# Side chains at the interface of a minibinder and an NlpC/P60 protein

The target, an NlpC/P60 family protein from Flavobacteriaceae: MLNMHKLSFLFCLLICVSGCKSSKNTTSYNSSRTSEVSRASGTIPDSDTSEIVPLAPKNEADLKALGLEIVDFAQQFEGVRYKYGGTTKKGMDCSGLVYETYKAYNINLPRVSRDMANEGIKIDLEDVKAGDLLFFKTNPKRNSINHVGLVVESRVGHVEFIHSTTSKGVITSSLAERYWYHSFEEARRIL

The starting binder, 64 residues long: DDDEEDEEERRRREERGRKMFLFFLKGFPLTPEQEERRQLIEENPEYFASLSFEEKLAIAAADQ

This is the structural model for those sequences.
Amino acid sequence: MLNMHKLSFLFCLLICVSGCKSSKNTTSYNSSRTSEVSRASGTIPDSDTSEIVPLAPKNEADLKALGLEIVDFAQQFEGVRYKYGGTTKKGMDCSGLVYETYKAYNINLPRVSRDMANEGIKIDLEDVKAGDLLFFKTNPKRNSINHVGLVVESRVGHVEFIHSTTSKGVITSSLAERYWYHSFEEARRIL
Amino acid sequence: DDDEEDEEERRRREERGRKMFLFFLKGFPLTPEQEERRQLIEENPEYFASLSFEEKLAIAAADQ
């Protein structure tokens, strides 16, 4: 009776106690519908002397903000039921959620999760950020990616992702949950 | 050859599991003994591969 602690304990440890969703608050970085709008404000005044280069610091902040916007977009689908081939609030499959989310930001990914897994660059788990994709092999008898999710939060020892599941539709899960932990294959960055 | 590809895939899974285990351990405070085991795992991939499921549980046990 008490000796179920170890087994249950490990699963609890691997399953972050994410009962509270207080992460909704910090992402109000979205204020910007503003200035550096359409044009990457490289800001080279004259058009003749454009050798401006790397706006790495600015690009880095812009990419982070974009990743958070993509997450906010995907989260509007939380609770949508599963539907094979679906890409709308009437029903979504796993790759449909990701496909539609990135399409809203003018990034056209392949429609199928296995093909999506060839896009972008491979990211080590330690470097995963909001907006990155996680790919899974959920059928142990097959050696092929068949599931994908979108990272919504990452911090030391903790990764949460939104995805459409057959049993619960679109939900946010922790990568520390045993099922996803053992199914995880790789992470990739599109942005 | 299929056997060679299966062995390579097994090695990839094992290394991925080791990296994931180390990543999630960073989310918990570790006792000195657990920290020593964590370092062994980080420095010795074959040590991690030799651990049983129960041994991995013991390293990750949260008695904090």

## The site

The binder's helix 1 lies across a largely nonpolar patch formed by the target's Leu125, Val159, Leu175, Tyr181 and Phe184, flanked by the acidic Glu126 and Glu185. Helix 4 initially meets the target's Leu7 and Leu10. All complexes here are predicted, and effects on binding are inferred from those models, not measured. Each mutant carries swaps in the binder and is compared with the working design, the best one so far.

## Helix 1 near the target's Glu126 and Tyr181

Lys26→Val replaces a helix 1 lysine that forms a salt bridge with the target's Glu126. The swap is predicted to be strongly deleterious and is dropped. The mutant cannot be placed reliably on the target. This starting pose may depend on the charge pair, or the helix may suffer from β-branched valine.

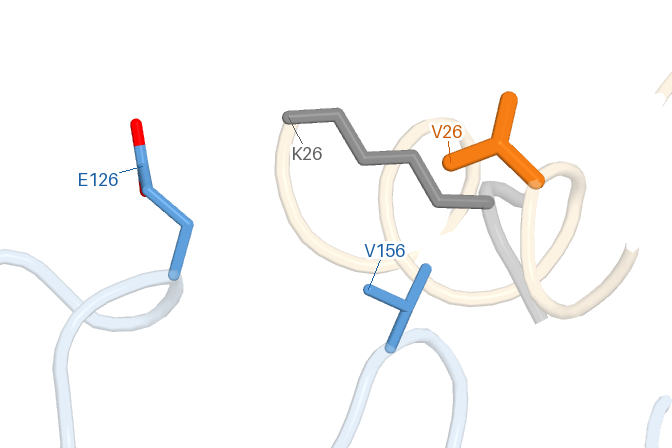
Lys26→Val beside the target's Glu126 and Val156, with the old side chain gray, the new one orange and target residues blue. These views use one predicted model apiece and draw its polar contacts as dashes; some don't hold up in repeat predictions, and the text doesn't count them.

Gly17→Gln adds a side chain where helix 1 only grazes the target's Tyr181. The mutant is a far better predicted binder and becomes the working design. Gln17 rests against Tyr181 and hydrogen-bonds to it through its own backbone. As the pose shifts, the binder's Glu9 gains a hydrogen bond to target Asn143, and its Phe53 reaches target His182. Glutamine probably fills space that glycine leaves empty, and it also favors a helix more.

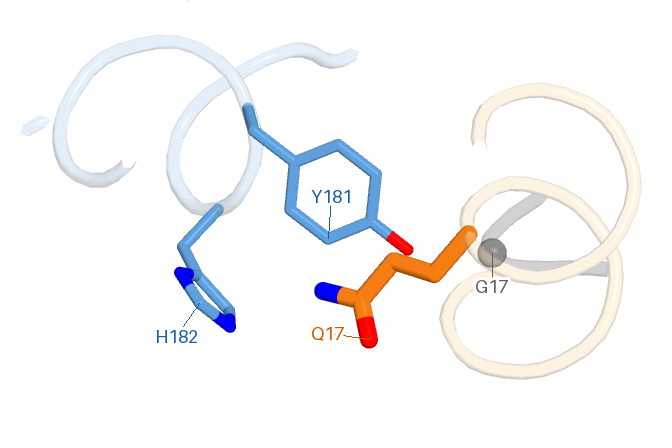
Gly17→Gln with the target's Tyr181 and His182.

## The chain ends and the helical contacts

Gln64→Asn shortens the C-terminal residue, which has no lasting contact with the target. This is predicted to be neutral and is not kept. Asparagine is equally unengaged, so the length of this amide probably matters little.

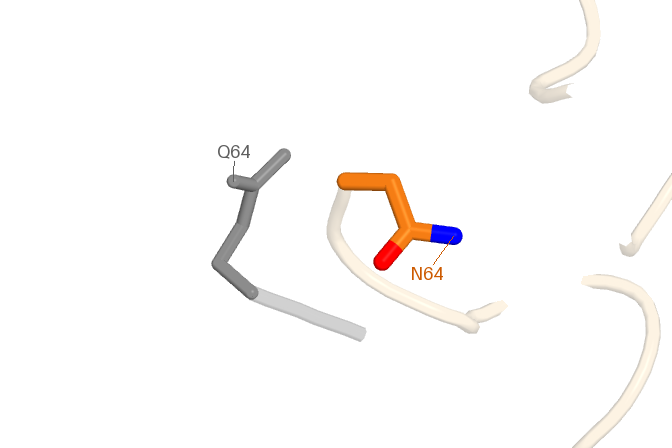
Gln64→Asn, with the old binder laid onto the new pose and no target residue near enough to draw.

Phe23→Gln/Asp63→Gln alters helix 1 and the tail. Phe23 lies against the target's Leu125, Glu126 and Gly157 to Val159, while Asp63 brushes target Asn3 and Lys6. The pair is predicted to weaken binding greatly and is discarded. No trustworthy pose emerges. Losing a well-seated ring to a polar amide is the likelier cause, though the swaps are not tested apart.

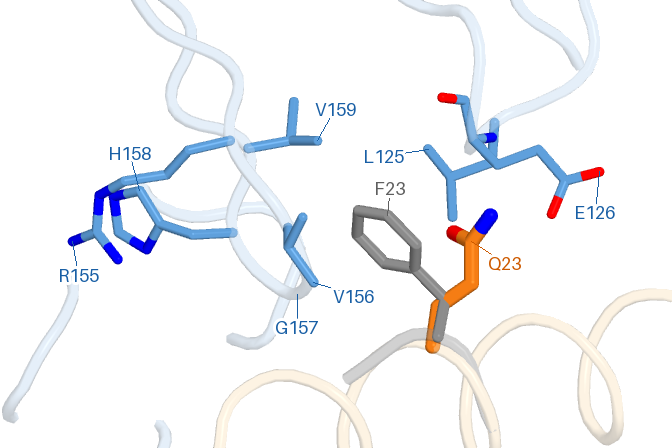
Phe23→Gln, laid onto the earlier design's pose, with the target's Leu125, Glu126 and Arg155 to Val159.

In Asp3→Tyr/Ala61→Gly, the N-terminal aspartate has no steady partner, and the helix 4 alanine lightly touches the target's Leu10. Together the swaps are predicted to be beneficial, and both enter the working design. Tyr3 lies along the target's loop of Lys141, Arg142 and Asn143, making a backbone-to-backbone hydrogen bond with Lys141. Gly61 makes no lasting contact. In the shifted pose, the binder's Asp2 also meets Lys141, while its Glu9 loses the bond to Asn143. A ring suits the long aliphatic stems of lysine and arginine and may explain the gain, but glycine's share is unknown.

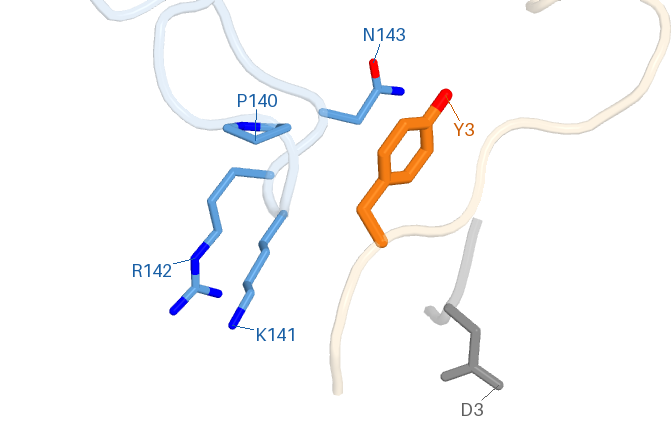
Asp3→Tyr, with the old binder laid onto the new pose, beside the target's Pro140 to Asn143.

Lys56→Leu removes a helix 4 charge that has no regular contact with the target. The swap is predicted to strengthen binding and is carried forward. The pose moves, and Leu56 just reaches the target's Tyr181. So light a contact hardly explains the gain; a moderately sized nonpolar residue may help helix 4 settle.

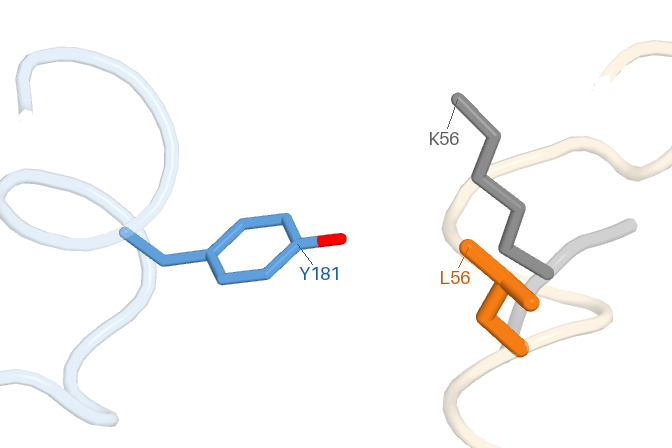
Lys56→Leu near the target's Tyr181.

## Helix 1 and the N-terminal loop

Arg16→Glu reverses a charge in helix 1. The arginine lies against the target's Phe184 and Glu185, hydrogen-bonding to the backbone of the former and forming a salt bridge with the latter. The result is a much poorer predicted binder, and Arg16 stays. Glu16 holds no steady contact, although the binder's Phe21 now meets target Tyr181. Repulsion from Glu185 probably pushes the new carboxylate away, costing the packing along with the polar bonds.

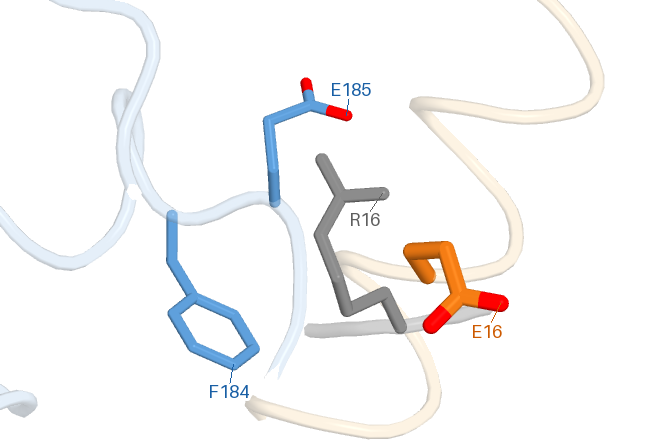
Arg16→Glu with the target's Phe184 and Glu185.

Phe23→Met/Glu54→Lys changes both the ring spanning the target's Leu125, Glu126 and Gly157 to Val159 and a helix 4 glutamate paired with target Arg178. The combination is predicted to be deleterious and is set aside. Met23 keeps only Leu125 and Glu126, Lys54 finds no partner, and the binder's Phe21 meets target Tyr181 in a shifted pose. Either loss could be responsible: methionine lacks a ring's broad face, and lysine cannot pair with arginine.

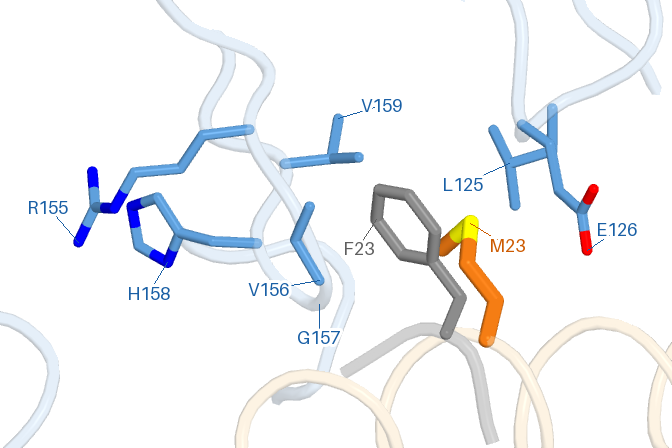
Phe23→Met with the target's Leu125, Glu126 and Arg155 to Val159.

Tyr3→Phe takes the hydroxyl off the ring lying along the target's Lys141 to Asn143. Predicted binding is essentially unchanged, and tyrosine is retained. Phe3 keeps the same packing and the backbone bond to Lys141, which suggests that the hydroxyl adds little.

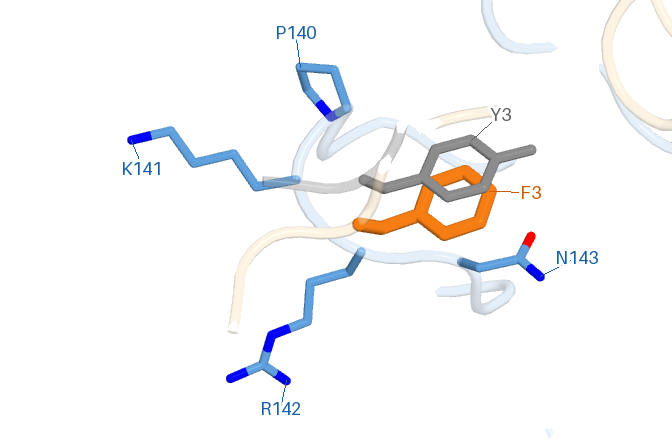
Tyr3→Phe beside the target's Pro140 to Asn143.

Arg16→Leu/Gly27→Trp replaces the arginine bonded to the target's Phe184 and Glu185, along with a helix 1 glycine that skims target Val156 and Gly157. The pair is predicted to be neutral and is not adopted. Leu16 still rests on Phe184 and Glu185, and Trp27 covers target Arg155, Gly157 and His158. The pose shifts, and the binder's Arg12 takes over the salt bridge to Glu185, though it also nears the like-charged target Lys137. Arg16 thus appears replaceable here, perhaps because these new contacts compensate.

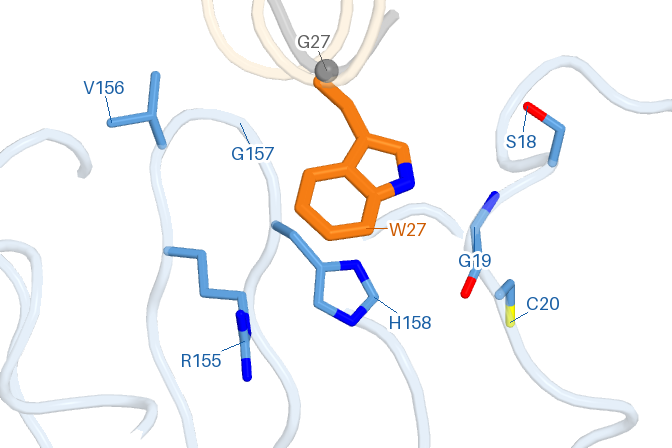
Gly27→Trp with the target's Arg155 to His158 and Ser18 to Cys20.

Tyr3→Trp/Phe23→Tyr exchanges the rings facing the target's Lys141 loop and its Leu125 patch. The mutant is neither a better nor a poorer predicted binder, so the working design stands. Trp3 reproduces tyrosine's contacts. Tyr23 keeps target Leu125, Glu126 and Gly157, trades His158 and Val159 for Val156, and hydrogen-bonds to the backbone of Arg155 and Gly157. Both positions seem to accept different aromatics, and the new bonds may merely repay the cost of taking a hydroxyl out of water.

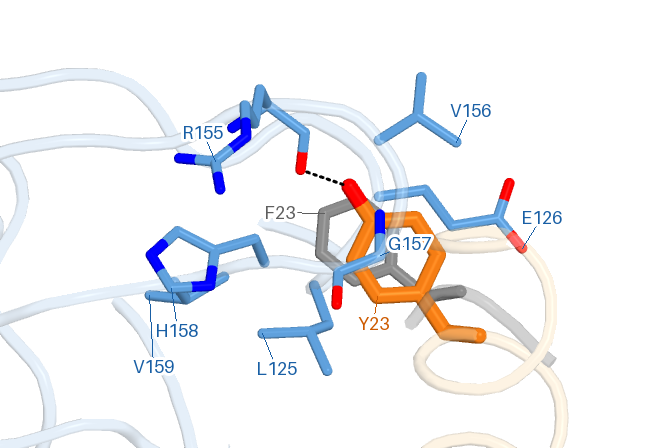
Phe23→Tyr with the target's Leu125, Glu126 and Arg155 to Val159.

## The edges of helices 1 and 4

Gly27→Leu adds bulk where helix 1 faintly touches the target's Val156 and Gly157. The swap is predicted to be neutral and is left out. Leu27 sits against Gly157. This rim seems to have room for a large side chain while offering little in return.

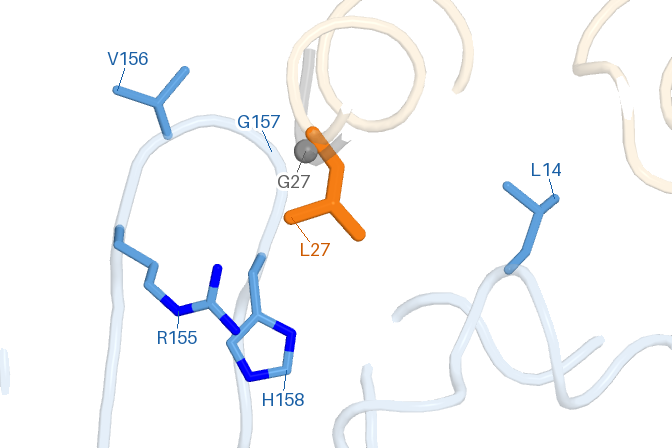
Gly27→Leu with the target's Leu14 and Arg155 to His158.

Phe21→Met puts a flexible chain in place of a helix 1 ring that only brushes the target's Tyr181. No real change in binding is predicted, and phenylalanine remains. Met21 leans more fully on Tyr181 in a shifted pose, but this peripheral contact apparently adds little.

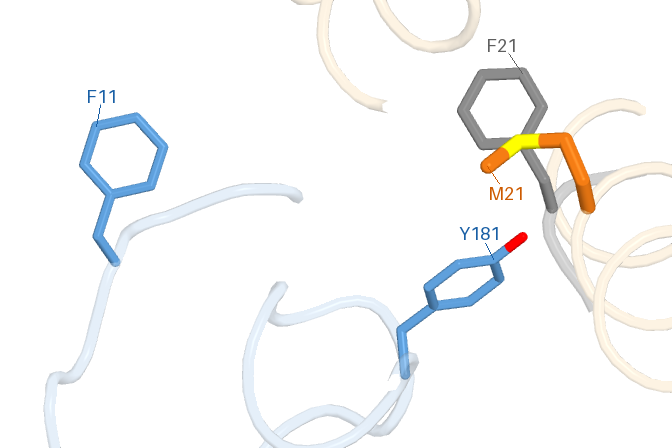
Phe21→Met with the target's Phe11 and Tyr181.

Leu56→Tyr enlarges the helix 4 residue at the fringe of the target's Tyr181. This is predicted to weaken binding sharply, so leucine is kept. Tyr56 makes no better contact with Tyr181, while the binder's Phe53 loses its packing there and its Glu54 loses the salt bridge to target Arg178. The larger, rigid side chain probably disturbs the seating of helix 4.

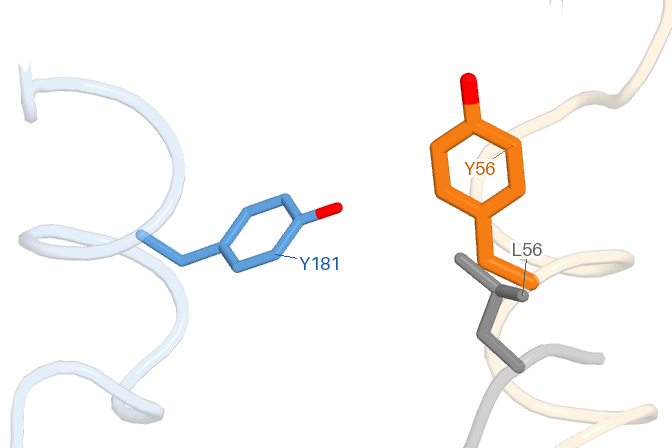
Leu56→Tyr near the target's Tyr181.

Lys26→Asp/Phe28→Ile changes a lysine that now only skims the target's Glu126, Val156 and Gly157, plus a loop phenylalanine without a steady target contact. The pair is predicted to be neutral and is not taken up. The pose shifts, Asp26 grazes Val156, and Ile28 meets target Phe9. With its salt bridge already gone, Lys26 may matter less than in the starting pose, although Ile28 could mask a loss.

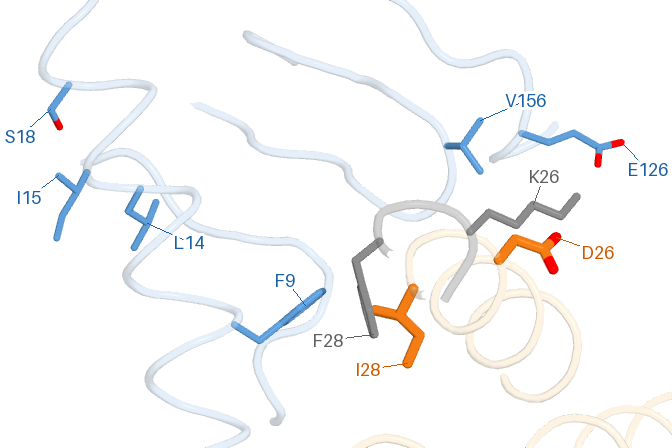
Lys26→Asp/Phe28→Ile with the target's Phe9, Leu14, Ile15, Ser18, Glu126 and Val156.

## What the target wants

The best design overall carries Asp3→Tyr/Gly17→Gln/Lys56→Leu/Ala61→Gly and is a far better predicted binder than the start, with a confidently modelled interface.

Its sequence: DDYEEDEEERRRREERQRKMFLFFLKGFPLTPEQEERRQLIEENPEYFASLSFEELLAIAGADQ

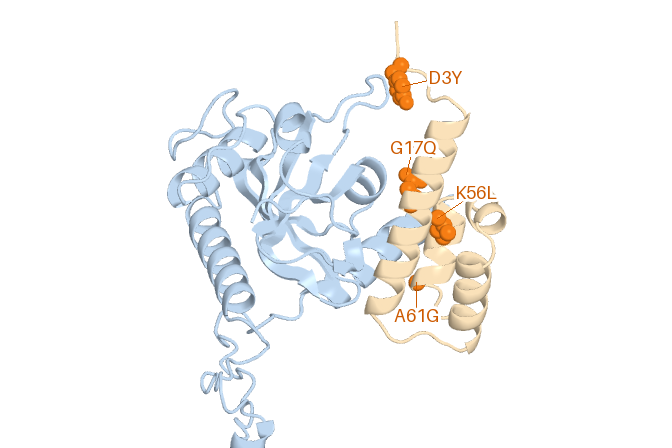
The final complex, with the target pale blue, the binder pale orange and the side chains that differ from the start as orange spheres.

The predictions favor a nonpolar face on the binder's helix 1. Met20 and Phe24, neither of them varied, together cover the target's Leu125, Leu175, Ala176, Tyr181 and Phe184. An aromatic at binder position 23 suits the surface between target Leu125 and Gly157, and glutamine at 17 does much better than glycine against target Tyr181. Arginine at 16 complements target Glu185, although leucine is tolerated there alongside Trp27.

On either side, the models favor an aromatic at binder position 3 along the target's Lys141 loop, with the binder's Asp2 pairing with that lysine. Helix 4 does best with leucine at 56, while its Phe53 lies against target Arg178, Tyr181 and His182 and its Glu54 pairs with Arg178.

The predictions argue against glutamate at binder position 16, tyrosine at 56 and, at least in the starting pose, valine at 26. Paired swaps also cast doubt on giving up the ring at 23 or the acid at 54. The swaps tried at 21, 27 and 64 bring no predicted gain, even where they add contact.